The target is a DUF695 domain-containing protein from a Gemmatimonadota bacterium.

Target sequence: MHPVYRIDVARKLVTLYWQEFPTMAHLREVVEEAIADPEFHPGMNFLWDRKPGEPNTATLEYLRDAVYYLQVLADEIGPHAWAIVAHTPGDFGKARMLESMSDHGKVTIRAFQSTGDAEEWLRNPVRYEPIVVHFPARNPSSIHPGLASG

Starting binder sequence: SELERRREEALEPFVEDLRRIVREYRADPGASPEEAIARGRALYKERAARADNGLAALLIREYLRFRRLIRQ

Co-folded model of the target and the binder:
Amino acid sequence: MHPVYRIDVARKLVTLYWQEFPTMAHLREVVEEAIADPEFHPGMNFLWDRKPGEPNTATLEYLRDAVYYLQVLADEIGPHAWAIVAHTPGDFGKARMLESMSDHGKVTIRAFQSTGDAEEWLRNPVRYEPIVVHFPARNPSSIHPGLASG
Amino acid sequence: SELERRREEALEPFVEDLRRIVREYRADPGASPEEAIARGRALYKERAARADNGLAALLIREYLRFRRLIRQ
Repeated sequence: MHPVYRIDVARKLVTLYWQEFPTMAHLREVVEEAIADPEFHPGMNFLWDRKPGEPNTATLEYLRDAVYYLQVLADEIGPHAWAIVAHTPGDFGKARMLESMSDHGKVTIRAFQSTGDAEEWLRNPVRYEPIVVHFPARNPSSIHPGLASG
Repeated sequence: SELERRREEALEPFVEDLRRIVREYRADPGASPEEAIARGRALYKERAARADNGLAALLIREYLRFRRLIRQ
């Protein structure tokens, strides 16, 4: 069964749709079909908007393989971003693992729980917002070192 | 590594085939850029079907470079 992608040239966005959770081979197939599409241009970003209620059967090995592939791909086609929308705590937890595994390299992966937040981030994707950790004895103004000016 | 060497060996015939498409396109004033790109895309799909993840990324890189050359 062929998955569906759509390219929005004006937004520089490829949106990916699967009817079921993709194998690694199926993930590659859809991504590479989209990139080979004449409308695709380097610098476009990706949105994986997962269906509510879709089971996430990713193993740790799957997540490692996916990050490796996306990083190698970005090394060859240039830096870009992936937003993953996950609607259940388990699904979101796996998407956050993928995000964490990608904290270096030319691909930036970020997990979201709403499509609107993902689309807003994709307008100007930055690798990572610092998590603010508050302790009673500390001034919070010292928590946000800026690394994203590049 | 042996895997990286095998990937480079597999990549070279694909690059040569893409270069041939570019030469044929440039030699024919009536040639369609859309048809040339479709030929390269079909070749890419054939090679990618058997490629590991590392080779697949190199194949798509070369395909995108080829497409850029056709569109110049």

All structures and binding effects here are computed, so experiments could tell a different story.

## Candidate 1: R67L

R67, on the binder's third helix, hydrogen-bonds to the backbone of target loop residues D37 and F40 and rests against P38. With leucine in its place, computed binding goes down, and the starting design remains the baseline. No reliable bound arrangement emerges, probably because leucine's side chain cannot donate those hydrogen bonds.

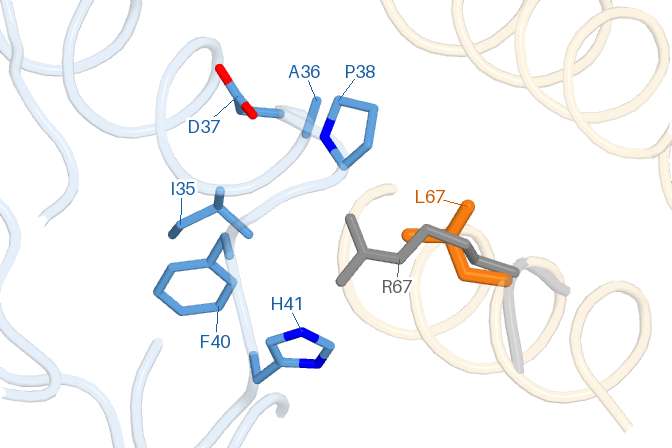
R67L overlaid on the baseline pose near target D37, P38 and F40, with the old side chain gray, the new one orange and target residues blue. Only one of the repeated predictions is pictured each time, with dashes for its possible hydrogen bonds; some don't hold up in repeat predictions, and the text doesn't count them.

## Candidate 2: N53A/Y63E

On the same helix, N53 hydrogen-bonds to target R28 and touches Y69, while Y63 lies against target A36 and bonds to its backbone. N53A/Y63E is a much poorer predicted binder and cannot be placed with confidence. Both substitutions remove hydrogen-bonding contacts, and one brings negative charge to an acidic region, but their effects cannot be separated.

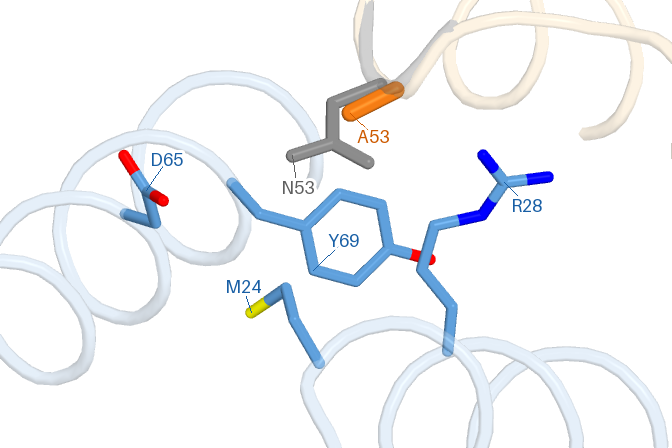
N53A overlaid on the baseline pose, with target M24, R28, D65 and Y69.

## Candidate 3: A56P

A56, early in the binder's third helix, only grazes target R28 and E32. Proline here is predicted to diminish binding, and the docking becomes uncertain. With so little contact to lose, the likely cause is local geometry: proline lacks a backbone NH, and its ring may distort the helix or crowd the interface.

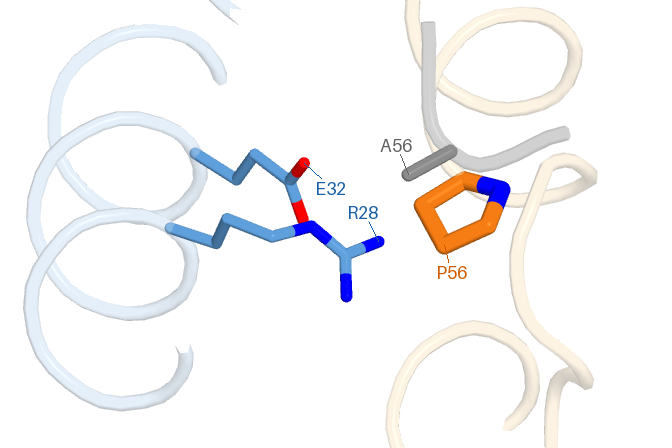
A56P beside target R28 and E32.

## Candidate 4: G54V/R71D

Near opposite ends of that helix, G54 brushes target V72 and R71 hydrogen-bonds to the backbone of target P38. With G54V/R71D, computed binding goes up, and both substitutions enter the baseline. V54 lightly touches target Y68 and V72, while D71 has no lasting contact. Valine may stiffen the helix or add a little nonpolar surface, but these sparse contacts hardly explain the gain, and neither substitution is tested alone.

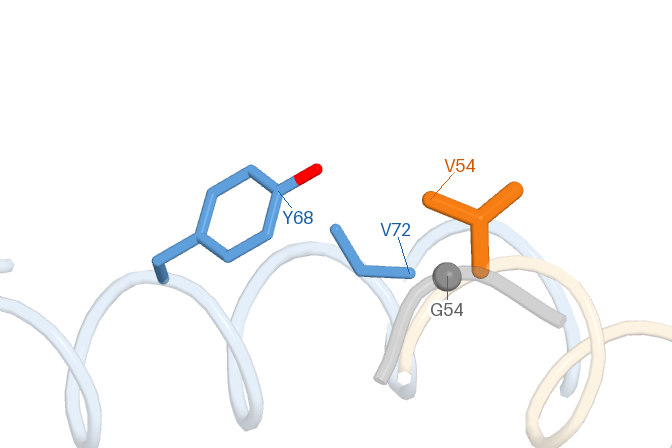
G54V beside target Y68 and V72.

## Candidate 5: R41Q

From the binder's second helix, R41 forms a salt bridge with target E33, hydrogen-bonds to Y5 and the backbone of E33 and A36, and leans on A36 and D37. The glutamine variant is a poorer predicted binder. Q41 retains only the packing against A36, suggesting that the polar network needs arginine's reach and charge.

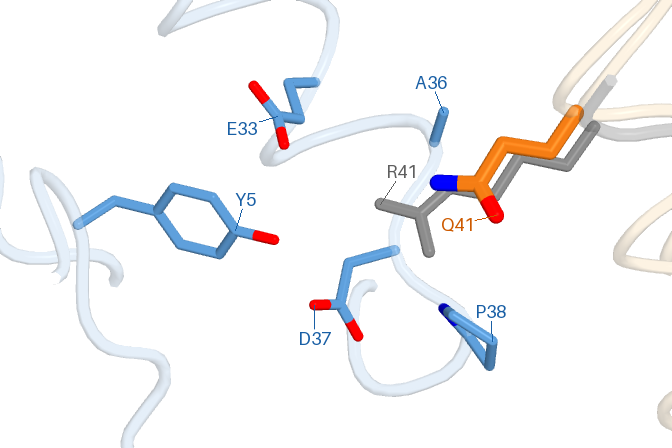
R41Q among target Y5, E33, A36 and D37.

## Candidate 6: K45Y

A turn further along the binder, K45 also forms a salt bridge with target E33. Tyrosine here is predicted to diminish binding. Y45 lies against E33 without pairing with its charge, and binder R41 loses its own bridge to that residue. New contacts appear, from binder A57 to target L73 and from binder R67 to the target P38 backbone, but apparently do not compensate.

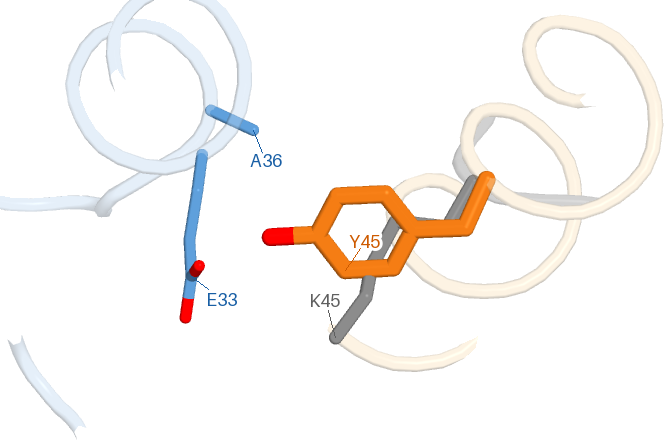
K45Y near target E33 and A36.

## Candidate 7: R61N

R61, midway along the binder's third helix, lies against target E76 and forms a salt bridge with it. Asparagine is predicted to boost binding greatly, and joins the baseline. N61 keeps the packing and makes a hydrogen bond to E76 instead. A short amide may fit this spot with less strain or loss of mobility than arginine, though the contacts alone do not account for so large a gain.

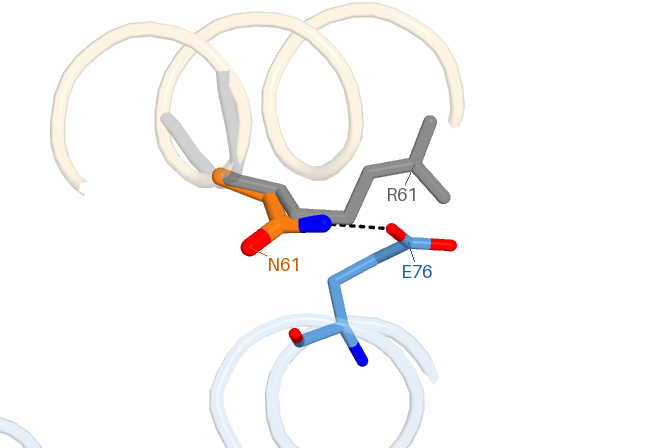
R61N next to target E76.

## Candidate 8: R41L/A57S

Binder R41 engages target Y5, E33, A36 and D37, while A57, on the third helix, sits against target V72, L73 and E76. Computed binding goes down sharply with R41L/A57S, and no dependable pose is found. Leucine cannot maintain arginine's polar network, and serine brings a hydroxyl to a largely nonpolar patch; either could be responsible.

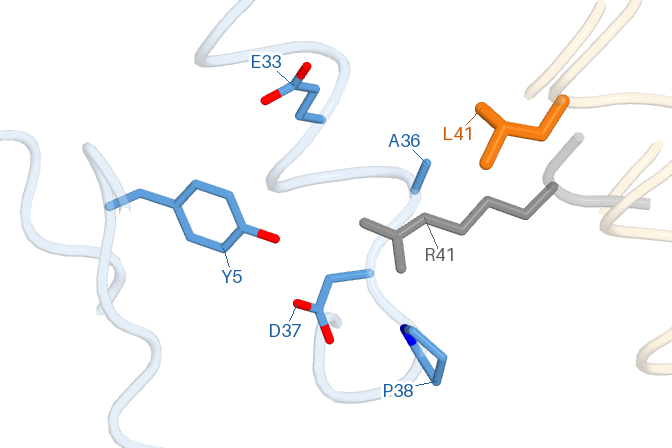
R41L with target Y5, E33, A36 and D37.

## Candidate 9: N61D

Binder N61 touches and hydrogen-bonds to target E76. Aspartate, almost identical in shape, gives a far poorer predicted binder whose placement is unresolved. It presumably fails because it replaces a hydrogen-bond donor with a negative charge facing glutamate. Arginine and asparagine can both donate to E76, and neither repels it.

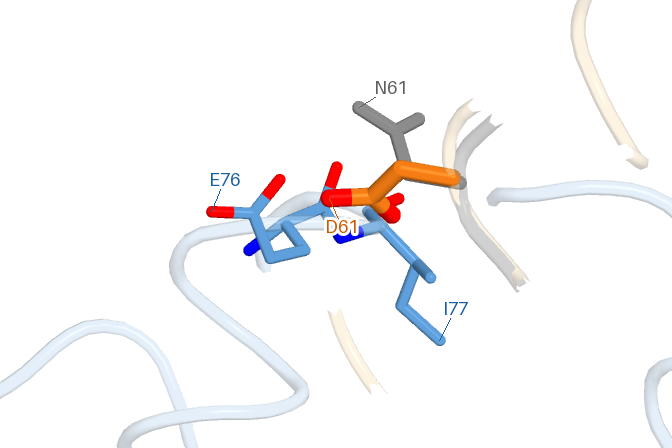
N61D overlaid on the baseline pose, with target E76 and I77.

## Candidate 10: Y63W

Binder Y63 rests on target A36 and hydrogen-bonds to its backbone. Tryptophan is predicted to diminish binding severely, leaving no trustworthy model of the complex. An aromatic ring alone seems insufficient: the indole is wider and has no hydroxyl at its tip to reproduce tyrosine's bond.

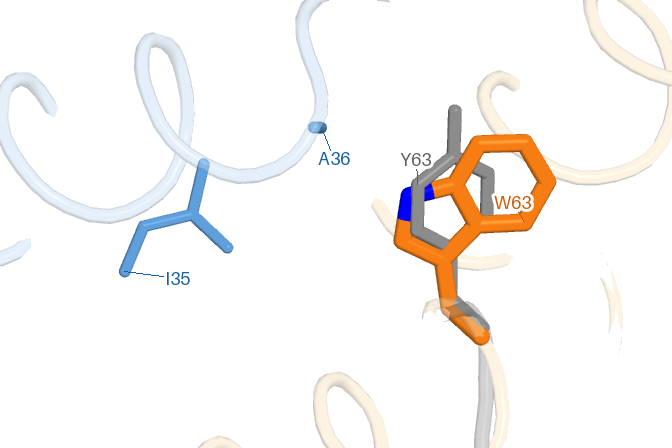
Y63W overlaid on the baseline pose, with target I35 and A36.

## Candidate 11: R67N

Binder R67 still reaches the backbone of target D37 and F40, lying across P38. On substituting asparagine, computed binding goes down steeply and the binder's position becomes doubtful. Asparagine can donate hydrogen bonds but is probably too short here. Together with R67L, this suggests the loop needs both length and donor groups.

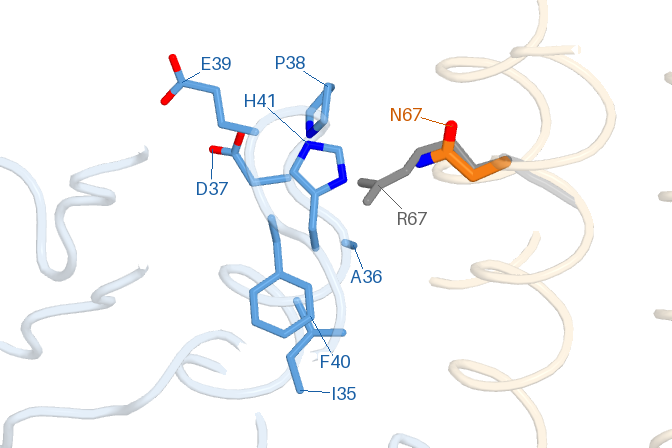
R67N overlaid on the baseline pose along the target segment from I35 to H41.

## Candidate 12: A56Q

In the current baseline, binder A56 sits against target R28. The glutamine variant is a much poorer predicted binder, with no settled docking. Glutamine suits helices well, so this result and A56P together point to a tight space that accommodates little more than a methyl group.

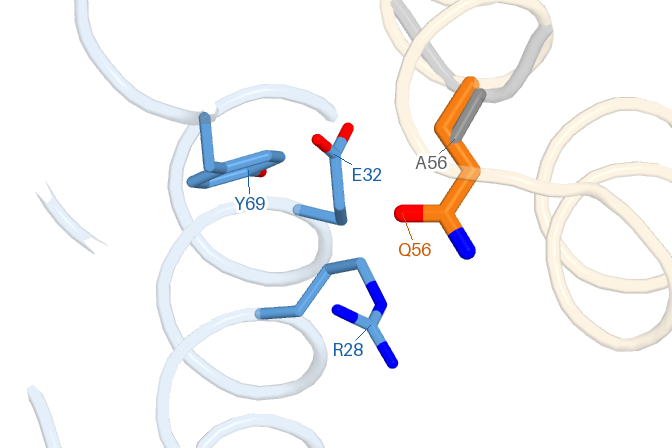
A56Q among target R28, E32 and Y69.

## Candidate 13: I60M

I60, central in the binder's third helix, makes nonpolar contact with target I35 and A36. With methionine, computed binding goes down a long way. The binder adopts a different pose, in which M60 meets target R28 and E32. Hydrophobicity is preserved, so isoleucine's compact, branched shape is probably what matters.

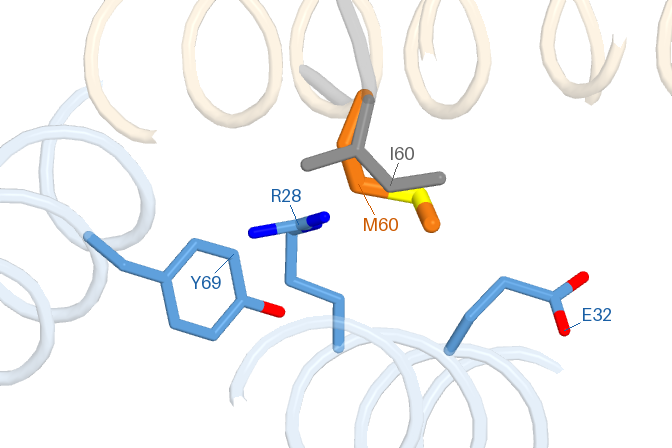
I60M with target R28, E32 and Y69, the old binder superposed on the new pose.

## Candidate 14: A51S/I60A

A51, in the loop before the binder's third helix, hydrogen-bonds through its backbone to target R28, and I60 rests on target I35 and A36. A51S/I60A is predicted to diminish binding greatly.

The binder slides, leaving S51 without a stable partner and A60 just skimming target E32 and Y69. Binder N53 picks up target M24 and D65, but R41 loses its hydrogen bonds to target Y5 and the E33 backbone, along with its A36 packing. Loss of isoleucine's bulk is a plausible cause, although A51S may contribute.

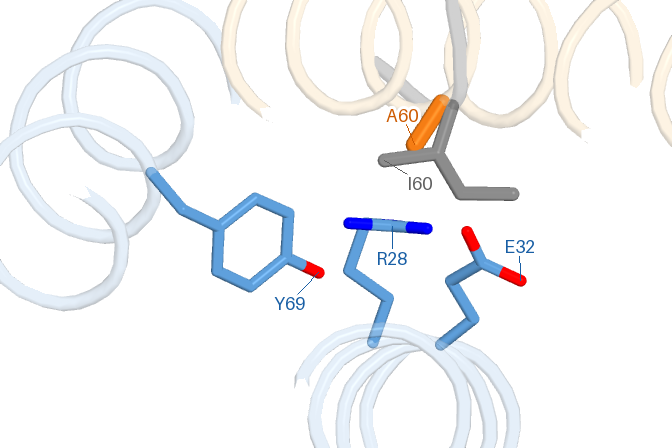
I60A with target R28, E32 and Y69, the old binder superposed on the new pose.

## Candidate 15: R41D/L58H

Binder R41 holds its network around target E33, and L58, on the third helix, lies against target E76. R41D/L58H makes a far poorer predicted binder, for which no convincing complex is obtained. Aspartate would be expected to repel target E33 and D37, consistent with the other losses at position 41, but the share due to histidine is unknown.

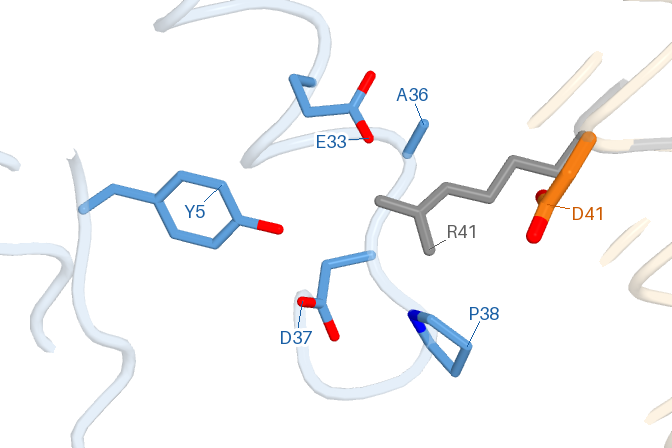
R41D overlaid on the baseline pose, with target Y5, E33, A36 and D37.

## Candidate 16: I60Y

Tyrosine now replaces binder I60 at its contact with target I35 and A36. Computed binding goes down heavily. Y60 lies against target E32 and L73 in a displaced pose, with the same gains at binder N53 and losses at R41 as in candidate 14. Since flexible, small and aromatic replacements all accompany a changed pose, isoleucine likely sets the register of the interface.

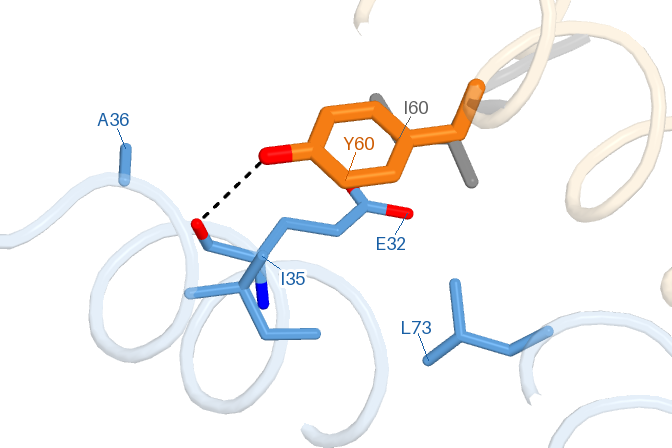
I60Y with target E32, I35, A36 and L73, the old binder superposed on the new pose.

## Candidate 17: N53F

N53, at the start of the binder's third helix, hydrogen-bonds to target R28 and touches Y69. Phenylalanine is predicted to boost binding and is carried forward. The hydrogen bond disappears, but F53 nestles among target M24, R28, D65, Y68 and Y69. The ring probably fills a hollow that asparagine only partly occupies, and which the alanine in candidate 2 could not have filled.

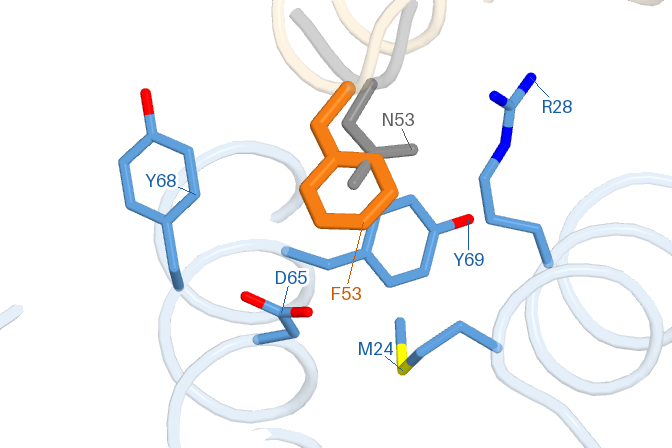
N53F surrounded by target M24, R28, D65, Y68 and Y69.

## What the target favors

The best design combines N53F/G54V/R61N/R71D. It is a far better predicted binder than the starting design, with a confidently modelled interface.

Final binder sequence: SELERRREEALEPFVEDLRRIVREYRADPGASPEEAIARGRALYKERAARADFVLAALLINEYLRFRRLIDQ

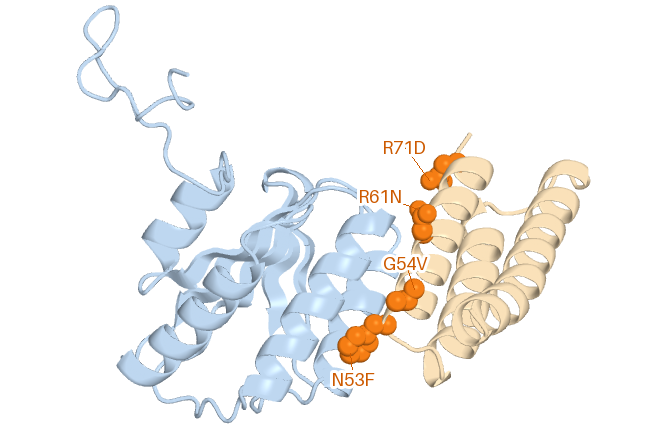
The final complex, with the target pale blue, the binder pale orange and side chains that differ from the start as orange spheres.

The predictions favor a nonpolar center matched closely in shape: isoleucine at binder position 60 against target I35 and A36, alanine at 56, and an aromatic ring at 53 beside target Y68 and Y69. Binder A57 against target V72 and L73, and L64 against I35, F40 and I77, complete this surface, though neither is tested alone.

Around it, the modelled interface prefers specific polar partners. Binder R41 and K45 pair with target E33, R67 reaches the backbone of the D37 to F40 loop, and Y63 bonds to the A36 backbone. Opposite target E76, a short neutral donor at 61 does better than arginine. Binder Y44 bonds to target E32, and the backbone at 48 and 51 holds target R28, though their individual importance is unknown.

The predictions argue against negative charge facing the target's acidic residues, shortening the arginines at 41 and 67, enlarging positions 56 or 63, and reshaping position 60.